# Substitutions in an antibody Fv modelled against a cupin domain

Target, a cupin type-2 domain-containing protein from Paenibacillaceae: MEKRSLDEIREFAEDRFRKSVLFEGDGFASFVLHFMPGQALPAHRHPGAELEALVWEGSGVFTVDGKETEAFAGDAVRCGGEELFSFRNTGDGPCRLYVVLVKRSAPNGDHPG

Starting Fv: VH: QVQLQESGPGLVKPSETLSLTCTVSGSSLSLLGVHWVRQPPGKGLEGLGVIYGSDYTAYNSALMSRVTISKDNSKSQVSLKMSSLTAADTAVYYCAREEFIGPLLVWGQGTTVTVSS VL: DIQMTQSPSSLSASLGDRVTISCSASQGIYDNLNWYQQKPDGTVKLLIYYADFLESGVPSRFSGSGSGTDYTLTISSLQPEDIATYYCQQSFDNPVTFGGGTKLEIK

The site combined strand residues, including Lys19, Phe31, Leu101 and Lys103, with loops carrying Phe17, Pro42 to Gly48, and Leu84. Binder residues are prefixed H: (heavy) or L: (light), target residues have no prefix, and numbering is sequential along each chain. All structures and outcomes came from computation, not experiment. Each variant was built from and compared with the incumbent, the best design up to that point.

## H:S27G and H:R97T

The predicted effect on affinity was strongly detrimental. H:Ser27 in CDR-H1 had made no steady contact, and H:Arg97 in CDR-H3 had only grazed Glu24. The variant could not be placed reliably, and the old contacts did not explain so large a loss.

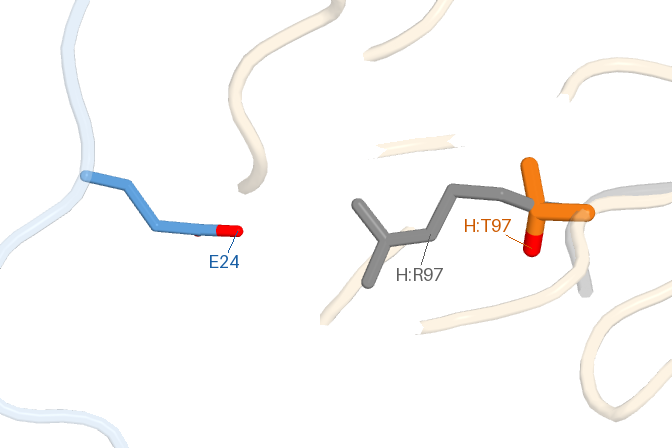
H:R97T near Glu24, overlaid on the earlier pose, with the old side chain gray, the new one orange and target residues blue. Each close-up shows one of several predicted models, with close polar atoms joined by dashes; only those that persist from model to model count as bonds in the text.

## H:Y52W and H:G53R

Modelled binding was far weaker than for the incumbent. In CDR-H2, H:Tyr52 had rested on Pro47 and H:Gly53 had lain near Lys103. No dependable pose emerged, perhaps because of the added bulk or a positive charge beside the lysine.

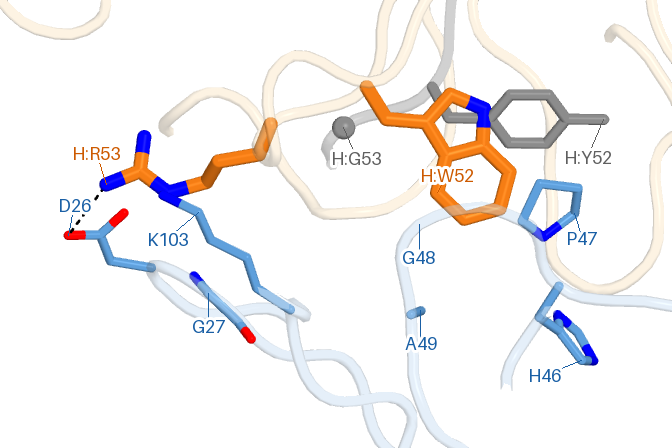
H:Y52W and H:G53R with Asp26, Pro47, Gly48 and Lys103.

## H:S30K and H:G53A

Predicted binding to the target was lower. H:Ser30 in CDR-H1 had packed against Glu24, but this potential partner for lysine did not secure a convincing pose. Even a methyl group at H:53 may have been unwelcome, although either substitution could have been responsible.

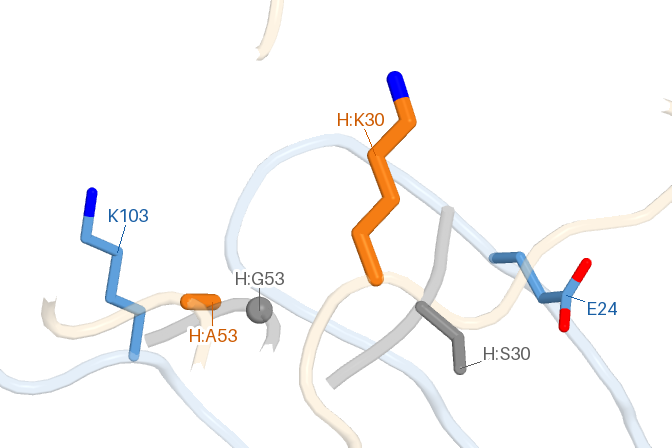
H:S30K and H:G53A with Glu24 and Lys103.

## H:S54F and L:N94S

The computed effect on affinity was detrimental. H:Phe54 packed against Gly48, Ala49 and Lys103 but lacked the serine's hydrogen bond to the Pro47 backbone. In CDR-L3, L:Ser94 lost the asparagine's faint contact with Pro47. The extra packing apparently did not offset these changes.

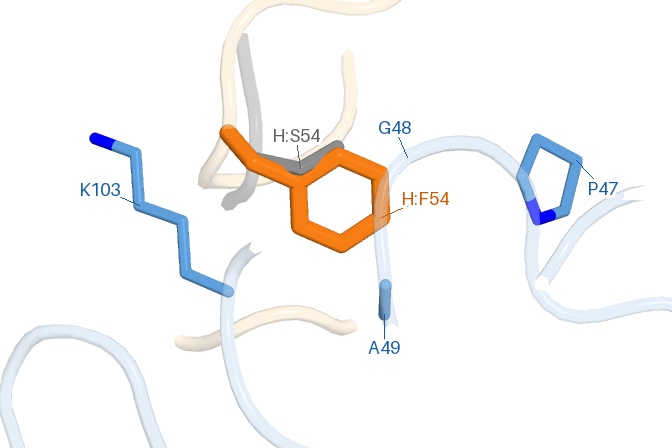
H:S54F with Pro47, Gly48, Ala49 and Lys103.

## H:S27G and L:S56T

Predicted binding strength was about level with the incumbent, which was retained. Neither position contacted the target steadily, before or after. The tolerance of H:S27G here pointed to H:R97T as the likelier cause of the earlier loss, possibly through the shape of CDR-H3.

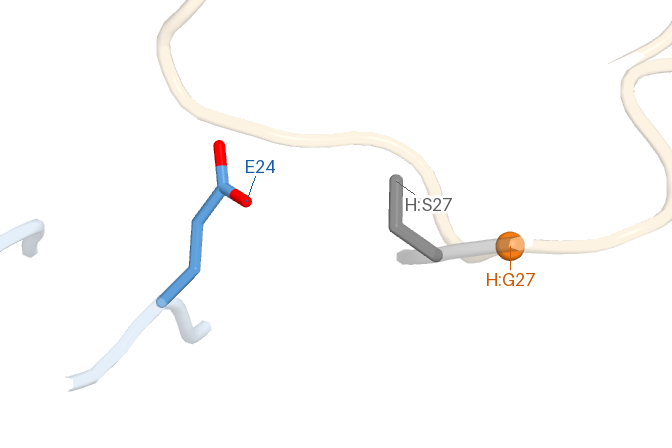
H:S27G with Glu24.

## H:I101M and L:N32K

Modelled binding to the target was much lower, with no reliable pose. H:Ile101 in CDR-H3 had packed against Phe17 and Leu41, while L:Asn32 in CDR-L1 had hydrogen-bonded to the Ala43 backbone. Longer, more flexible side chains may have disrupted either anchor.

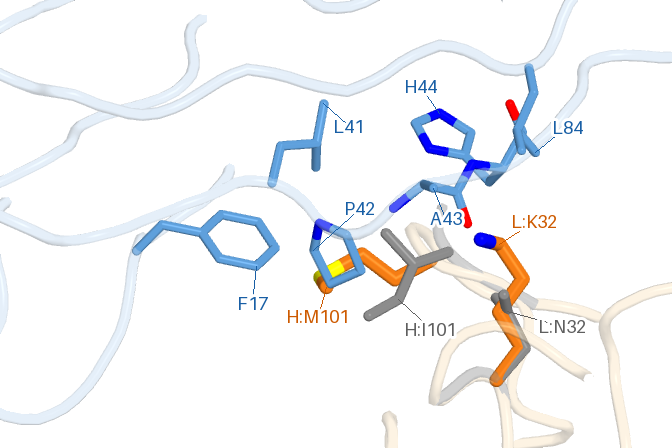
H:I101M and L:N32K overlaid on the earlier pose, with Phe17, Leu41 and Ala43.

## H:E99D and L:Y50F

The predicted effect on affinity was beneficial, and both substitutions were carried forward. The shorter H:Asp99 kept the salt bridge to Lys19. In CDR-L2, L:Phe50 kept the tyrosine's contact with Pro42 and added His44, plausibly sitting closer without the hydroxyl. Elsewhere, H:Phe100 exchanged Leu33 for Ala29, and H:Ser54 lost its bond to Pro47, so that bond was not indispensable.

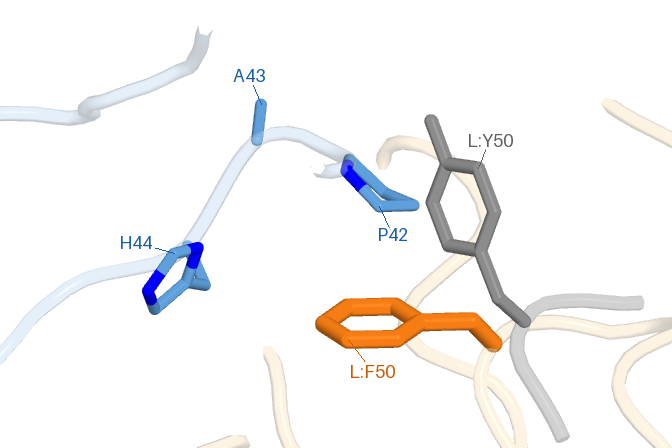
L:Y50F with Pro42, Ala43 and His44.

## H:A58K and L:Y30L

Computed binding was stronger, and this variant became the incumbent. H:Ala58 in CDR-H2 had only brushed His111 and Pro112, whereas lysine reached Asp110 and formed a salt bridge. L:Leu30 in CDR-L1 preserved the tyrosine's hydrophobic contact with Leu84. CDR-H1 also gained hydrogen bonds to Glu24 and the Gly25 backbone, so the salt bridge was only one possible source of the gain.

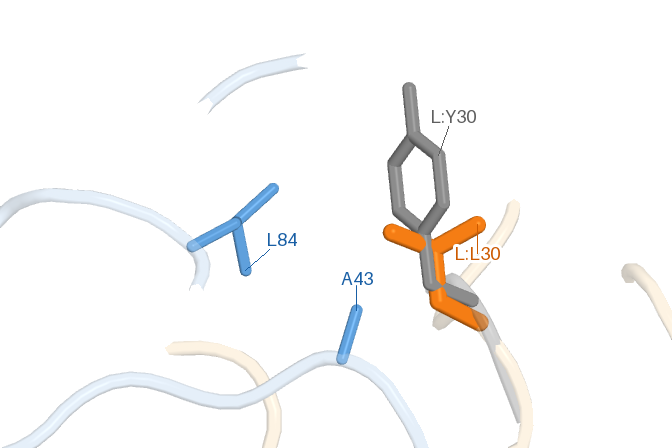
L:Y30L with Ala43 and Leu84.

## L:F92Y and L:D93N

Predicted binding to the target was steady, and the incumbent stayed. In CDR-L3, L:Tyr92 retained both the packing on Leu84 and the backbone hydrogen bond to Arg45. L:Asn93 replaced a salt bridge to Arg45 with a hydrogen bond, suggesting that a neutral polar partner sufficed.

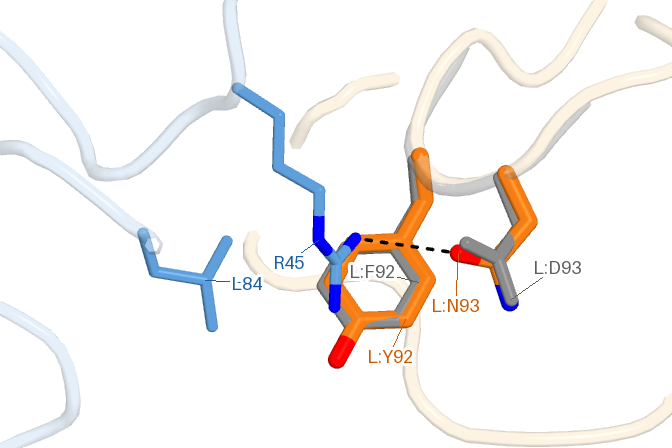
L:F92Y and L:D93N with Arg45 and Leu84.

## H:Y52F and L:L30F

The modelled effect on affinity was strongly detrimental. H:Phe52 still lay against Pro47, and L:Phe30 added Ala43 to its Leu84 contact. However, H:Ser30 lost its bond to the Gly27 backbone, and H:Phe100 left Val21 and Glu24. The local contacts offered no clear explanation, though the Fv may have shifted.

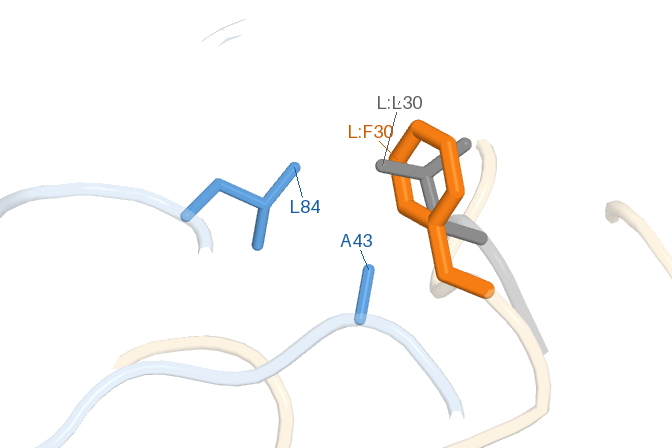
L:L30F with Ala43 and Leu84.

## H:S30R and H:Y52S

Predicted binding strength fell far below the incumbent's. H:Arg30 formed a salt bridge with Asp26, but gave up the serine's bonds to the Gly25 and Gly27 backbone and brought positive charge near Lys103. H:Ser52 scarcely reached Pro47, probably being too small to replace a ring that packed against the proline.

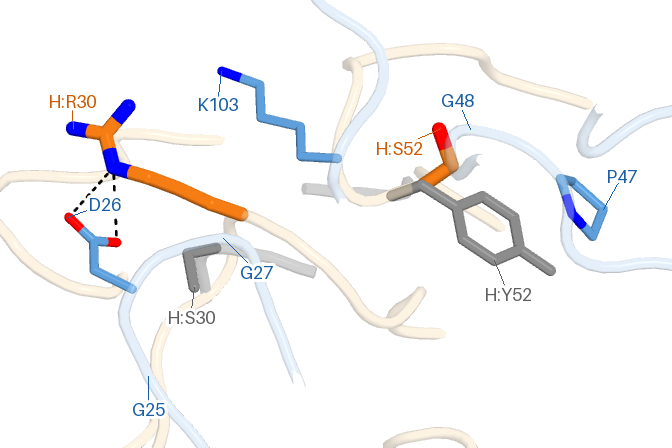
H:S30R and H:Y52S with Gly25, Asp26, Gly27, Pro47 and Lys103.

## H:S30Q and H:Y52F

Computed binding to the target was lower. H:Gln30 hydrogen-bonded to Asp26 and Lys103 in place of the serine's backbone partners, while H:Phe52 kept Pro47. A short side chain may have suited this glycine-rich turn better, but the missing tyrosine hydroxyl could also have mattered.

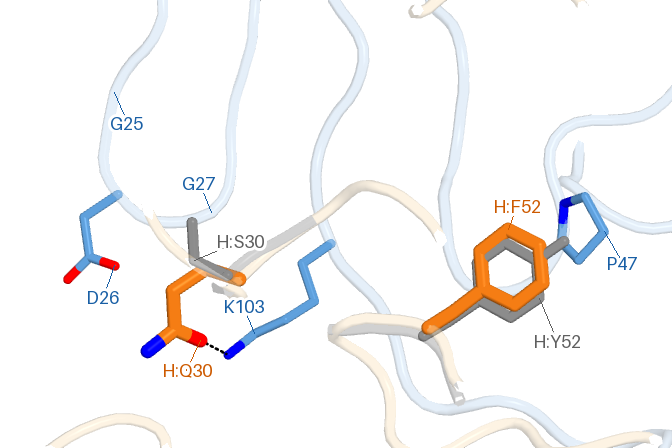
H:S30Q and H:Y52F with Gly25, Asp26, Gly27, Pro47 and Lys103.

## H:K58Y and L:L30S

The expected effect on affinity was detrimental. H:Tyr58 traded the Asp110 salt bridge for packing on Pro47 and a hydrogen bond to Glu82, while H:Tyr56 lost Pro47, Asn108 and Gly109. L:Ser30 lost Leu84 and merely grazed Ala43. Giving up either the charge pair or the hydrophobic contact could have accounted for the decline.

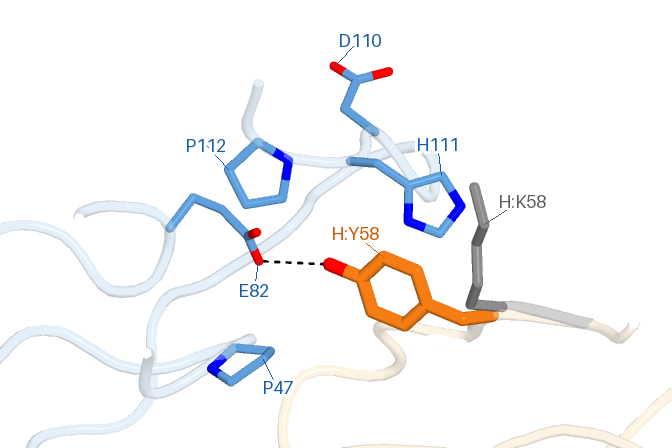
H:K58Y with Pro47, Glu82 and Asp110.

## H:S28R and H:Y52F

Modelled binding was far weaker than for the incumbent. H:Ser28 had lightly touched Gly25, but arginine found no steady partner, and neighbouring CDR-H1 residues rearranged their bonds to Glu24 and Gly25. H:Phe52 again kept Pro47. Its recurrence in weaker variants suggested a role for the hydroxyl, although H:Y52F was never tested alone.

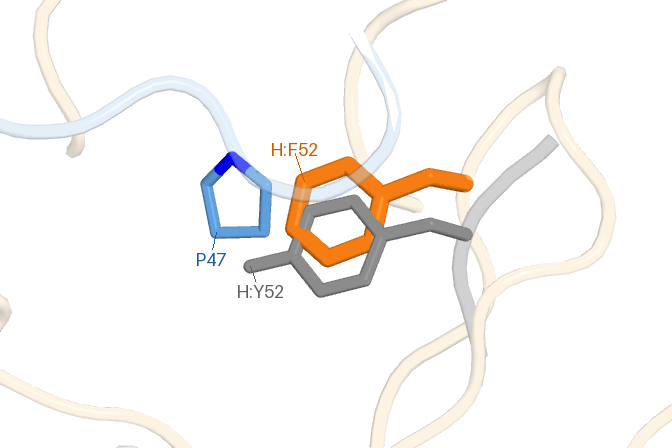
H:Y52F with Pro47.

## H:G53F and H:D55N

Predicted binding to the target was much lower. H:Phe53 packed against Gly27 and Lys103, whereas H:Asn55 lost the aspartate's packing and backbone hydrogen bond with Gly113. H:Ser30 moved from Gly25 and Asp26 to Glu24. Together with the arginine and alanine variants, this suggested that H:53 needed glycine's small size or backbone freedom.

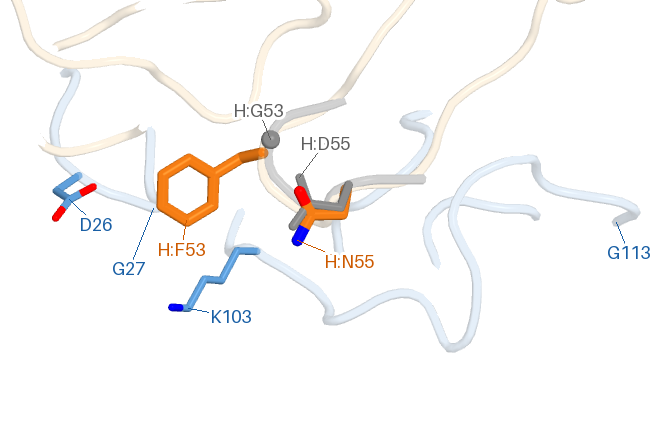
H:G53F and H:D55N with Asp26, Gly27, Lys103 and Gly113.

## H:G102P and L:E55Q

The computed effect on affinity was beneficial, and both substitutions were kept. Neither original residue had a steady contact, and H:Pro102 and L:Gln55 only skimmed Phe17 and Arg16, respectively. Nearby, however, H:Ile101 replaced its packing on Lys19 with a backbone hydrogen bond and reached His46, while H:Pro103 met His44. The new proline may have stiffened CDR-H3 in a favorable shape, although its contribution was not isolated.

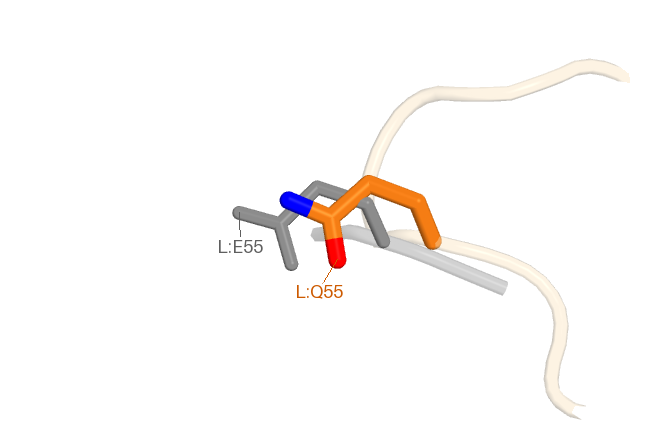
L:E55Q, with no target residue near enough to be drawn.

## H:F100Y and L:F53I

Predicted binding strength was below the incumbent's. H:Tyr100 kept Ala29 and Phe31 and gained Glu24 and a backbone bond to Lys19, but lost Leu101. In CDR-L2, L:Phe53 had covered Arg16, Phe17 and Pro42, whereas isoleucine only brushed Arg16. A hydroxyl on a hydrophobic patch and the loss of a broad ring were both plausible costs.

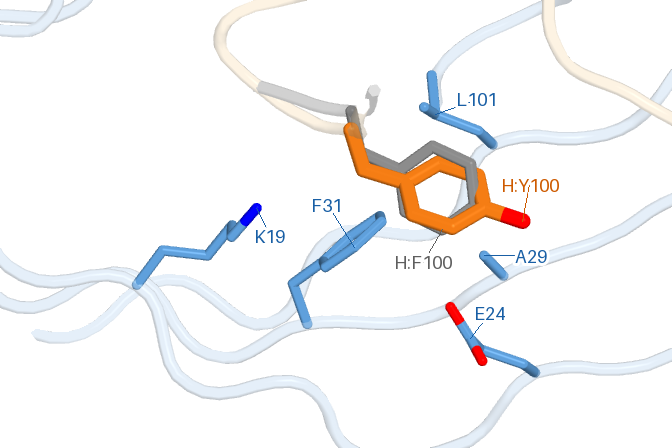
H:F100Y with Lys19, Glu24, Ala29, Phe31 and Leu101.

## Final design and the target's preferences

The best design carried H:A58K, H:E99D, H:G102P, L:Y30L, L:Y50F and L:E55Q. It had a confidently modelled interface and was predicted to bind far better than the starting Fv.

Final Fv: VH: QVQLQESGPGLVKPSETLSLTCTVSGSSLSLLGVHWVRQPPGKGLEGLGVIYGSDYTKYNSALMSRVTISKDNSKSQVSLKMSSLTAADTAVYYCAREDFIPPLLVWGQGTTVTVSS VL: DIQMTQSPSSLSASLGDRVTISCSASQGILDNLNWYQQKPDGTVKLLIYFADFLQSGVPSRFSGSGSGTDYTLTISSLQPEDIATYYCQQSFDNPVTFGGGTKLEIK

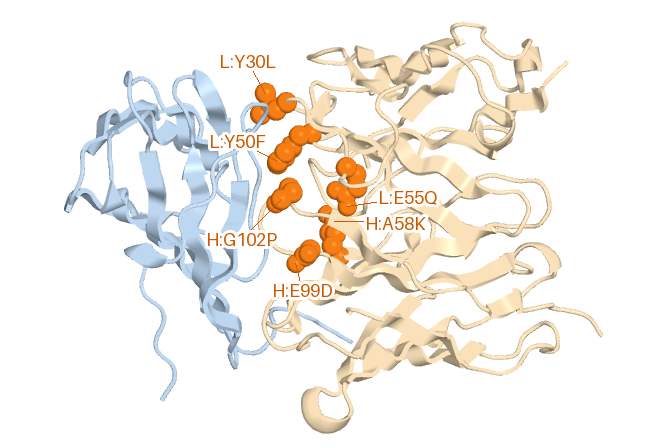
The final complex, with the target pale blue, the binder pale orange and side chains that differ from the start as orange spheres.

Because substitutions came in pairs, preferences at single positions remained inferences. The predictions favored a hydrophobic CDR-H3 tip, with H:Phe100 on Ala29, Phe31 and Leu101, H:Ile101 among Phe31, Leu33, Leu41, His44 and His46, and proline at H:102. They favored aromatic rings around the loops: H:Tyr52 and H:Tyr56 on Pro47, L:Phe50 on Pro42 and His44, and L:Phe53 on Arg16 and Phe17. Leu84 was suited by L:Leu30 and either phenylalanine or tyrosine at L:92, while H:Leu31 covered Phe28 and Lys103.

Short polar residues were favored against the target backbone, notably H:Ser30 at Gly27 and L:Asn32 at Ala43. Charge pairs appeared less decisive: the Arg45 salt bridge was replaceable, and those of H:Lys58 and H:Asp99 were not evident in the final model.

The predictions argued against enlarging H:Ser30, H:Gly53 or H:Ser54, adding positive charge near Lys103, and replacing H:Tyr52, H:Arg97 or the hydrophobic anchors. New contacts at a substituted residue often accompanied weaker predicted binding, so the fit of the surrounding loops seemed to matter as much as any local gain.